The target is an archaeal DUF1697 domain-containing protein. The site in question combines a helix rich in acidic side chains with neighbouring strands that offer hydrophobic patches, exposed backbone and a pair of arginines.

Target sequence: MDRGVAFIRGIGMFGRNNYRKEEILECLDQIKSFRIVGMYGNDNVIFEKEGMHYASAGKAIEDALERKFGKKFYVTTRSISTIKAIAEKFGNQML

The binder was an antibody Fv, numbered here sequentially along each chain.

Starting design: VH: QVQLVQSGAEVKKPGASVKVSCKGSGYTFTAPIIHWVRQAPGQRLEWIGEIDPENGETRYNQKFKGRVTLTVDISASTAYMELSSLRSEDTAVYYCARSLKQLPLLDIWGQGTLVTVSS VL: DVVMTQSPLSLPVTPGEPASISCRSSQSLQYSEGFSLLNWYLQKPGQSPQLLIYGMIFQDSGVPDRFSGSGSGTDFTLKISRVEAEDVGVYYCMQLLQTPYTFGQGTKVEIK

Here is the predicted structure of the unmutated complex.
């Protein structure tokens, strides 16, 4: 399985609708060939996939959230190796 | 808002059966798994089994298989645990809890139901 | 069955000081590289268990940052960086990798 991180925008915090982590996890738990490893905060999901591209995983998350909540979400996905490469290049100081 | 509300305390004699209900609200009842867990006085928590409300599939702790039956009534958003051939050792607080299907998170628990088995 | 063993079973603490609870499993709980299906629960007096940590390290919603989990495939630790009076109760580890799911004996945390 390939591991990645999904960054979910549109999960309101200040002054907006707050979606509980439990509601988001319940929604994502139903995506086929996709497995949640865990969440940091309410908008960063560590996941694993089999036979699905990272962009397809991001689209599946967007579609699942929109079906559940009736609102458009924007999801960026990155492989875990890409996250590690960025962290090494910038020394973790910028992010 | 997400809640599991259980039926009230029961007092039973050895050999009888008990049926505990667990009503879910504030979420899609068929999305998570419902688990049942008990705690005898002064003892650790003990998993009894689980049921998937979507399709009725069950898994039981073998310790209880043959005496425990898990069911659901989807229209009432309610899960049931029936335990038969009660013994004094079955005196415990019985909990329902829900979990995701692929990532087990017993994140929401019912308030517990005391079942007392005494002669 | 996977046997879960906690230590200590009783942990008197002074508010403001750190606390650490150990949990060991008889088998690996790894479900993903670097992550184990080990949850921590707190049962406060007279209450149902409440989830603190899932997947070995991930905090549930609303859990204070002073709670953290760590471990390997068989050796796990829950740390409370600064204990508060509201943290008293019995802490349980639970494995959810294979049925029957099993709990540790519990660790009673109380103010001394």
């Amino acid at each position: 399985m390939d591991r990645g991180v999904a960054f979910i925008r549109g999960i309101g915090m200040f002054g907006r609708n707050n979606y509980r982590k439990e509601e988001i996890l319940e929604c994502l738990d139903q995506i086929k060939s996709f497995r949640i490893v865990g969440m940091y905060g309410n908008d960063n999901v560590i996941f694993e996939k089999e036979g699905m591209h990272y962009a397809s995983a991001g689209k599946a998350i967007e579609d699942a959230l929109e079906r559940k909540f009736g609102k458009k979400f924007y999801v960026t996905t990155r492989s875990i190796s890409t996250i590690k490469a960025i962290a090494e290049k910038f020394g973790n100081q910028m992010l | 808002q997400v809640q599991l509300v259980q039926s009230g305390a029961e007092v039973k004699k050895p050999g009888a059966s008990v049926k505990v209900s667990c009503k879910g609200s504030g979420y899609t009842f068929t999305a998570p798994i419902i688990h049942w867990v008990r705690q005898a006085p002064g003892q650790r928590l003990e998993w009894i089994g689980e049921i998937d409300p979507e399709n009725g599939e069950t898994r039981y702790n073998q310790k209880f298989k043959g005496r425990v039956t898990l069911t659901v009534d989807i229209s009432a958003s309610t899960a049931y645990m029936e335990l038969s051939s009660l013994r004094s050792e079955d005196t415990a607080v019985y909990y329902c809890a829900r979990s995701l299907k692929q990532l087990p998170l017993l994140d929401i628990w019912g308030q517990g139901t005391l079942v007392t088995v005494s002669s | 069955d996977v046997v879960m063993t906690q230590s200590p079973l009783s942990l008197p603490v002074t508010p403001g000081e750190p606390a650490s609870i150990s949990c060991r499993s008889s088998q690996s709980l790894q479900y993903s590289e670097g992550f184990s299906l080990l949850n921590w629960y707190l049962q406060k007096p007279g209450q149902s268990p409440q989830l603190l940590i899932y997947g070995m390290i991930f905090q549930d919603s609303g859990v204070p940052d002073r709670f953290s989990g760590s471990g390997s495939g068989t050796d796990f630790t829950l740390k409370i960086s600064r204990v508060e009076a509201e943290d008293v109760g019995v802490y349980y580890c639970m494995q959810l990798l294979q049925t029957p799911y099993t709990f540790g004996q519990g660790t009673k945390v109380e103010i001394k």

In the starting model, the heavy-chain loops lay against the helix, around target Leu25, Glu26 and Asp29. The light chain covered the strands, from target Arg35 to Tyr40, and reached across to target Arg3 and Glu48. Each mutant was made from the running best and compared with it. All structures and outcomes here reflect a computational view of the interface, not laboratory measurements.

## Light-chain S32E

Predicted affinity was much lower with light-chain S32E. This CDR-L1 serine had hydrogen-bonded to target Arg3 and Glu48 while resting against Val37, whereas the mutant could not be placed reliably on the target. A longer, negative side chain probably fitted poorly so near target Glu48.

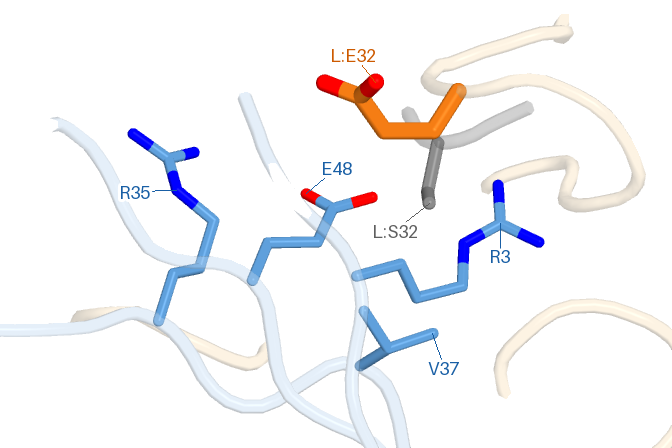
Light-chain S32E, with the old side chain in gray, the new one in orange, and target Arg3, Arg35, Val37 and Glu48 in blue. Each close-up shows one of several predicted models, with close polar atoms joined by dashes; only those that persist from model to model count as bonds in the text.

## Light-chain Y54V

The framework edit Y54V in the light chain sharply lowered predicted affinity. The tyrosine had formed a hydrogen bond to the backbone of target Met39, and no convincing binding arrangement emerged without it. Valine has neither the reach nor the hydroxyl for that bond, a likely reason for the loss.

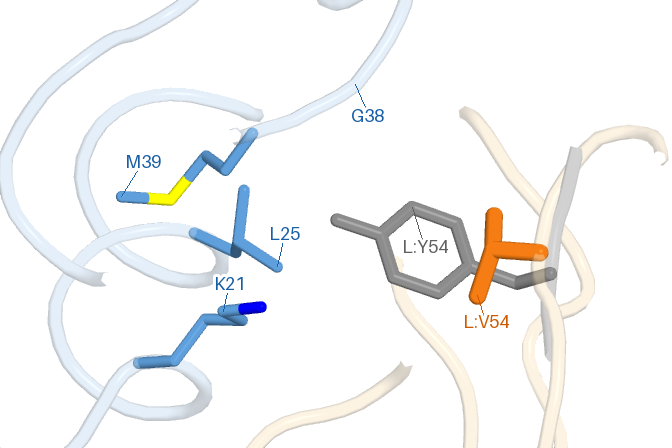
Light-chain Y54V laid onto the earlier pose, beside target Lys21, Leu25, Gly38 and Met39.

## Light-chain F58R

Light-chain F58R, in CDR-L2, gave far lower predicted affinity. The phenylalanine had nestled against target Val37, Gly38, Met39, Tyr40 and Ile46. With arginine, the antibody's position became uncertain, plausibly because this largely nonpolar patch offered little to compensate for burying a charge.

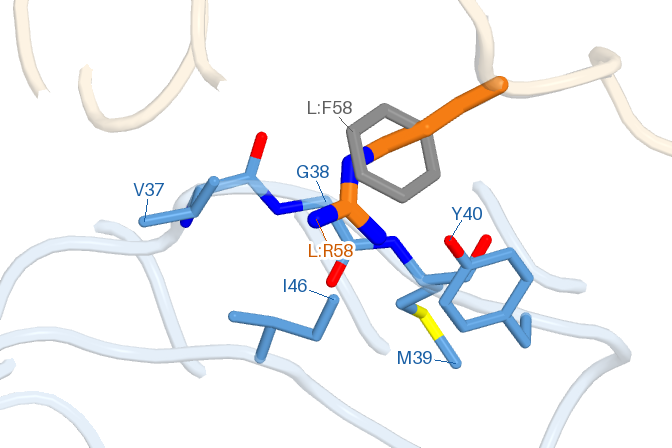
Light-chain F58R overlaid on the earlier pose, with target Val37 through Tyr40 and Ile46.

## Heavy-chain L100K

In CDR-H3, heavy-chain L100K made predicted affinity much lower. The leucine had lain against target Leu25, Glu26 and Asp29, and the mutant yielded no dependable complex. Lysine might seem suited to an acidic helix, but its charge apparently could not replace the fit of a branched hydrophobic side chain.

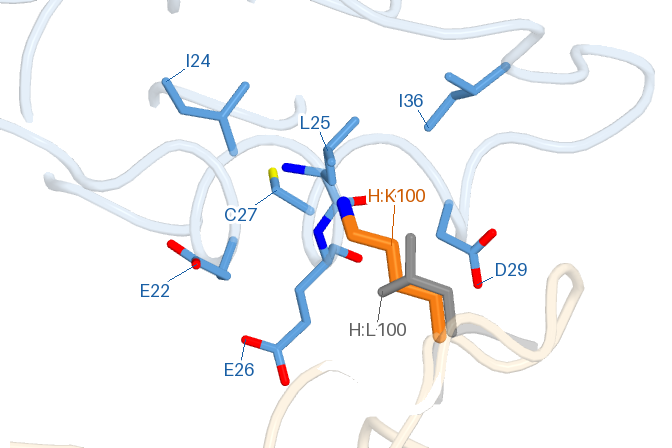
Heavy-chain L100K laid onto the earlier pose, among target residues including Leu25, Glu26 and Asp29.

## Heavy-chain P32H

Predicted affinity was higher with heavy-chain P32H, and this mutant became the running best. The CDR-H1 proline had only grazed target Glu26, while histidine packed against it and formed a hydrogen bond. Heavy-chain Thr28 also gained a hydrogen bond to that glutamate, although heavy-chain Arg98 lost its salt bridge to it. Histidine can donate a hydrogen bond where proline cannot, which probably helped make the exchange favorable.

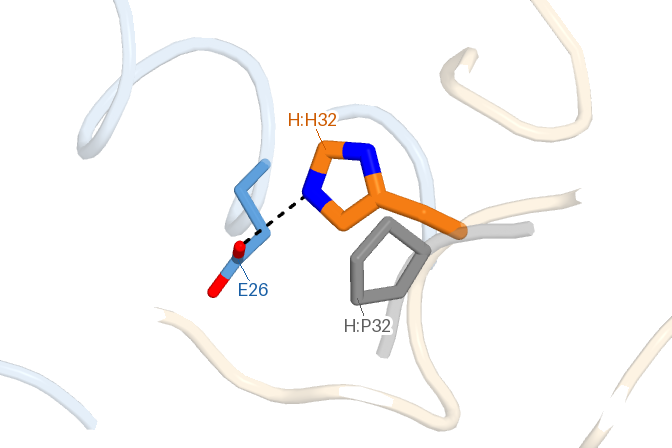
Heavy-chain P32H beside target Glu26.

## Heavy-chain A31N

Heavy-chain A31N left predicted affinity about the same and was not kept. Alanine in this CDR-H1 position had touched target Glu26, and asparagine extended the contact to Gln30. Meanwhile, hydrogen bonds from heavy-chain Thr28 to target Glu26 and from light-chain Ser32 to target Arg3 disappeared, perhaps cancelling any benefit.

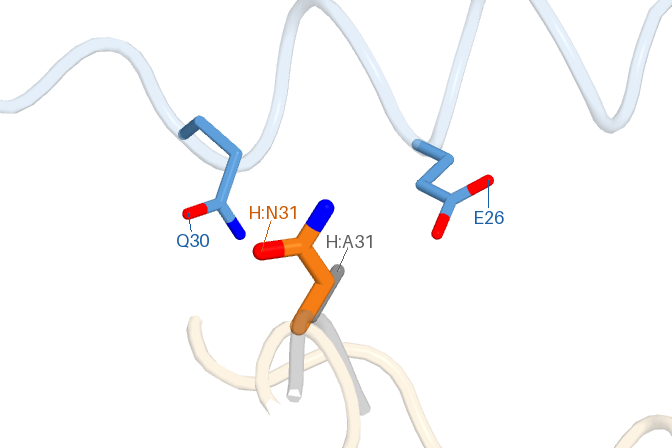
Heavy-chain A31N with target Glu26 and Gln30.

## Light-chain L96N

With light-chain L96N, in CDR-L3, predicted affinity was lower. Neither residue made a consistent contact with the target, and light-chain Glu33 actually gained a salt bridge to target Arg3, so the contacts do not explain the result. The leucine may have helped support the antibody's own loops.

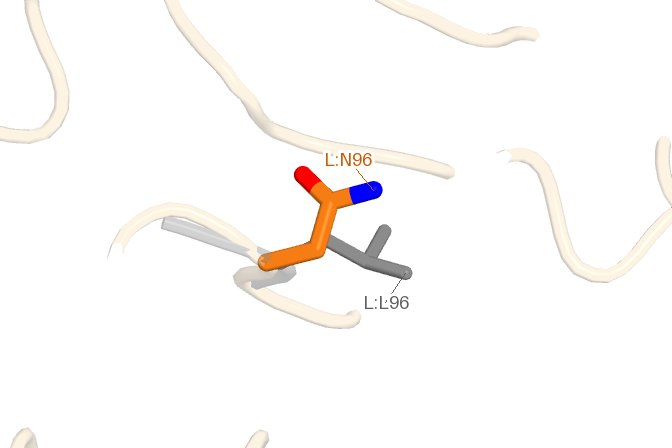
Light-chain L96N, with no target residue near enough to be drawn.

## Light-chain Y31V

Predicted affinity was essentially unchanged by light-chain Y31V, so the tyrosine stayed. From CDR-L1, it had leaned on target Arg35 and hydrogen-bonded to the backbone of Val37, whereas valine merely brushed Arg35. Heavy-chain Leu103 picked up a contact with target Val37, which may have offset the loss.

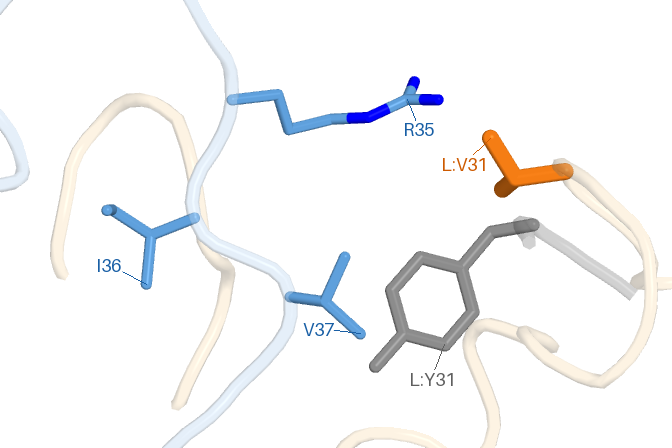
Light-chain Y31V next to target Arg35, Ile36 and Val37.

## Heavy-chain L100R

The heavy-chain L100R mutant had far lower predicted affinity. Where leucine had fitted against target Leu25, Glu26 and Asp29, arginine left the complex without a trustworthy arrangement. As with lysine, a long, positive side chain seemed a poor substitute for compact packing, despite the nearby acids.

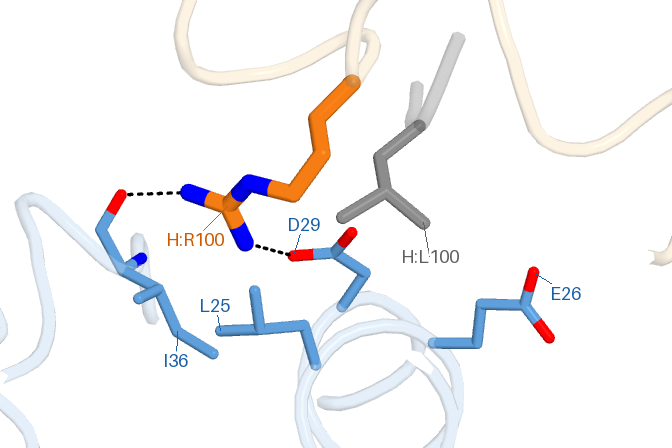
Heavy-chain L100R with target Leu25, Glu26, Asp29 and Ile36.

## Light-chain L37R

Light-chain L37R gave higher predicted affinity and joined heavy-chain P32H in the running best. The CDR-L1 leucine had made no lasting contact with the target, and the arginine only skimmed target Arg35, a residue of the same charge. Light-chain Ser32 also lost its hydrogen bond to target Arg3. These contacts leave the improvement unexplained.

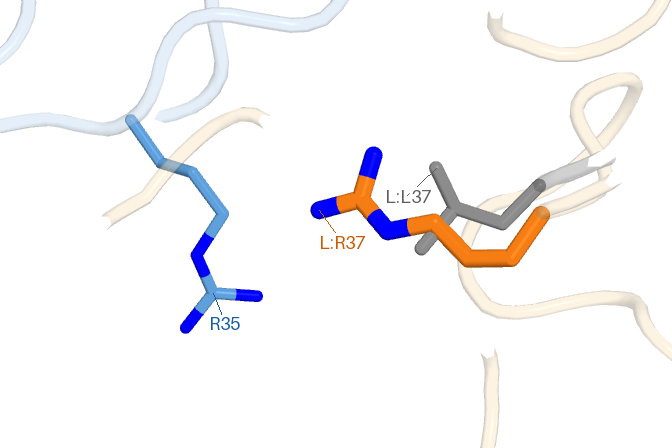
Light-chain L37R near target Arg35.

## Light-chain D60L

After light-chain D60L, in CDR-L2, predicted affinity was higher, and the edit was carried forward. The aspartate had no stable target contact in the running best, though it had sat near target Glu22 in the starting design. Leucine packed against that glutamate, so the edit plausibly replaced an unwelcome negative charge with useful contact.

Elsewhere, heavy-chain Leu103 gained packing against target Leu25, and light-chain Tyr31 gained hydrogen bonds to target Arg35 and the Val37 backbone. Heavy-chain Gln102 lost its bond to the backbone of target Ile31.

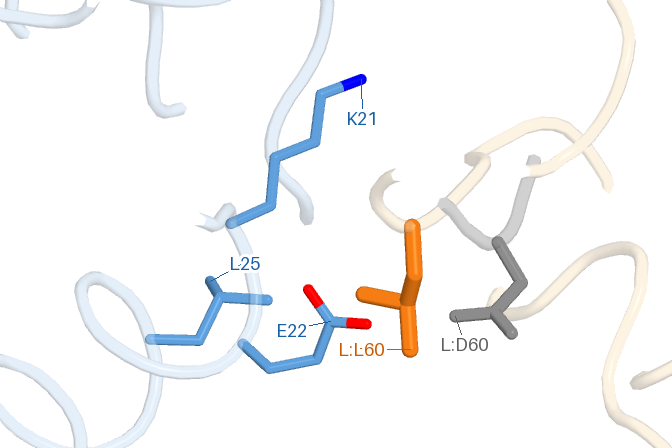
Light-chain D60L with target Lys21, Glu22 and Leu25.

## Heavy-chain D107S

Heavy-chain D107S made no appreciable difference to predicted affinity and was not retained. This CDR-H3 aspartate had sat close to the like-charged target Glu22, while serine made no regular contact. Light-chain Tyr54 gained a contact with target Leu25. Any repulsion from the aspartate had apparently cost little.

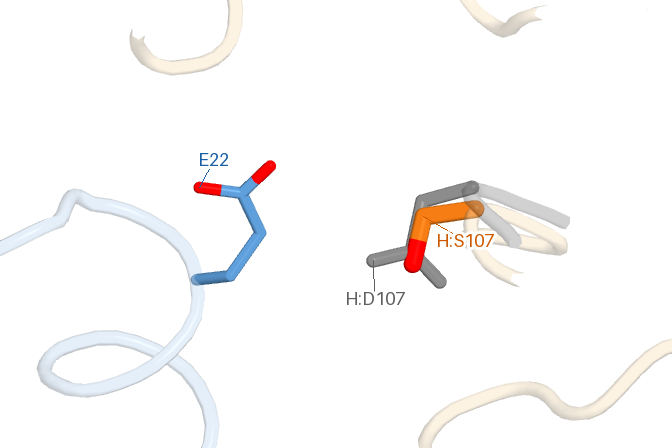
Heavy-chain D107S near target Glu22.

## Light-chain S61A

Predicted affinity came out lower for light-chain S61A. The CDR-L2 serine had rested on target Arg20, bonded to it through its own backbone, and hydrogen-bonded to the backbone of target Lys21. Alanine made only glancing contact with target Lys21 and Glu22. The hydroxyl probably held this stretch of loop where the other contacts could form.

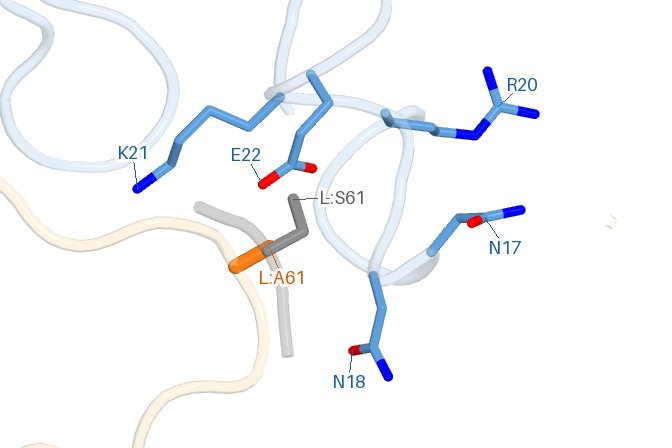
Light-chain S61A among target Asn17, Asn18, Arg20, Lys21 and Glu22.

## Heavy-chain L100V

Heavy-chain L100V lowered predicted affinity by a wide margin. Leucine's contacts with target Leu25, Glu26 and Asp29 gave way to a complex that could not be modelled with confidence. Valine is hydrophobic but shorter, so charge alone cannot account for the losses at this position. Together with lysine and arginine, it suggests a need for leucine's particular length and shape.

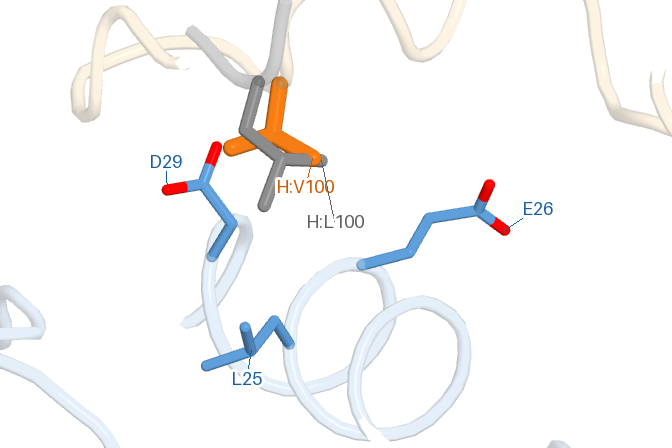
Heavy-chain L100V overlaid on the earlier pose, with target Leu25, Glu26 and Asp29.

## Light-chain Y31P

For light-chain Y31P, predicted affinity was lower. In the running best, the tyrosine had bonded through its backbone to target Arg35, packed against target Val37 and hydrogen-bonded to that residue's backbone. Proline kept none of this. Light-chain Ser32 also lost its bonds to target Arg3 and Glu48, and light-chain Phe35 came away from target Arg3, although heavy-chain Gln102 regained its bond to the target Ile31 backbone. Since valine had been tolerated in an earlier background, proline's constrained backbone may have mattered more than the missing aromatic ring.

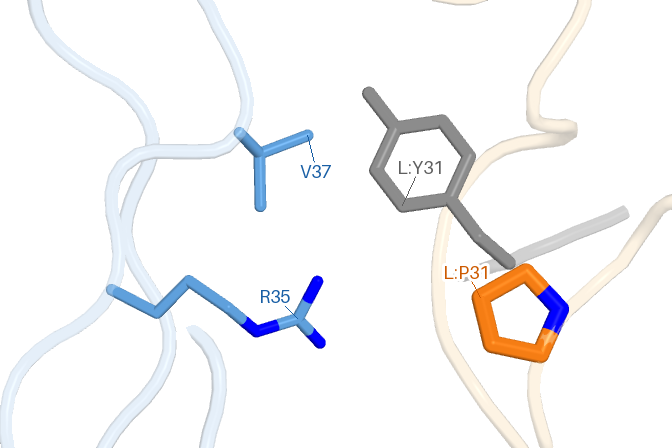
Light-chain Y31P beside target Arg35 and Val37.

## Light-chain F58I

Light-chain F58I resulted in lower predicted affinity. Phenylalanine had spanned target Val37 through Tyr40 and Ile46, but isoleucine touched only Gly38. Heavy-chain Leu103 lost contact with target Ile36, as did light-chain Tyr54 with target Gly38. New contacts elsewhere, including a salt bridge from light-chain Glu33 to target Arg3, did not make up the difference. Hydrophobicity alone seemed insufficient on a patch suited to a broad, flat ring.

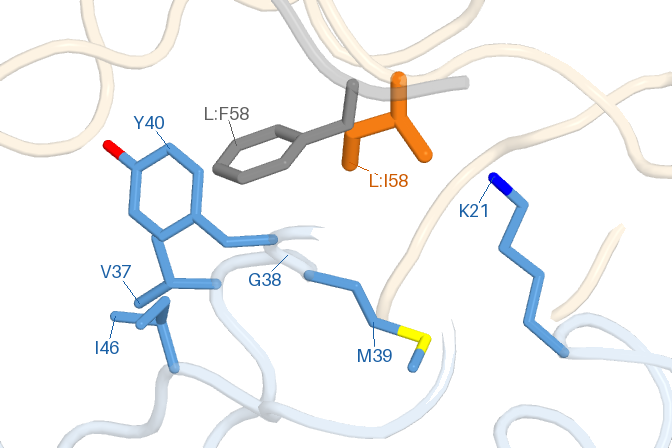
Light-chain F58I with target Lys21, Val37 through Tyr40, and Ile46.

## What the predictions favor

The best design overall combined heavy-chain P32H with light-chain L37R/D60L, and its predicted affinity was much higher than that of the start.

Final design: VH: QVQLVQSGAEVKKPGASVKVSCKGSGYTFTAHIIHWVRQAPGQRLEWIGEIDPENGETRYNQKFKGRVTLTVDISASTAYMELSSLRSEDTAVYYCARSLKQLPLLDIWGQGTLVTVSS VL: DVVMTQSPLSLPVTPGEPASISCRSSQSLQYSEGFSRLNWYLQKPGQSPQLLIYGMIFQLSGVPDRFSGSGSGTDFTLKISRVEAEDVGVYYCMQLLQTPYTFGQGTKVEIK

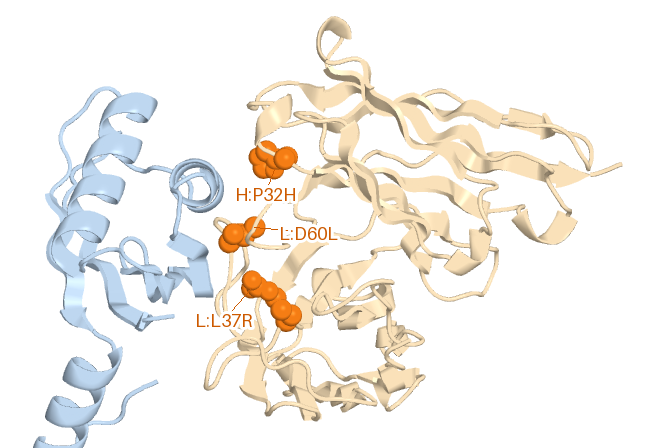
The whole final complex, with the target in pale blue, the binder in pale orange, and side chains that differ from the start as orange spheres.

On the target's helix, the predictions favor leucine at heavy-chain position 100, packed against target Leu25, Glu26 and Asp29, with the following CDR-H3 backbone bonded to Asp29. They also favor a hydrogen-bonding histidine at heavy-chain 32, facing target Glu26, and a nonpolar leucine over aspartate at light-chain 60, against target Glu22.

On the strands, they favor an aromatic ring at light-chain 58 and a tyrosine at light-chain 54 that reaches the target Met39 backbone. Small hydroxyl side chains suit light-chain 32, between target Arg3 and Glu48, and light-chain 61, beside target Arg20 and Lys21. Light-chain Arg37 and Leu96 are preferred too, for reasons the contacts do not reveal.

Heavy-chain 31 and 107 and light-chain 31 appear to allow some variation, though proline is disfavored at the last of these. The substitutions that the predictions most strongly discourage are a positive or shortened side chain at heavy-chain 100, arginine at light-chain 58, glutamate at light-chain 32 and valine at light-chain 54. Charged as this site is, the modelled interface rewards close fit and well-placed hydrogen bonds more than simply adding opposite charges.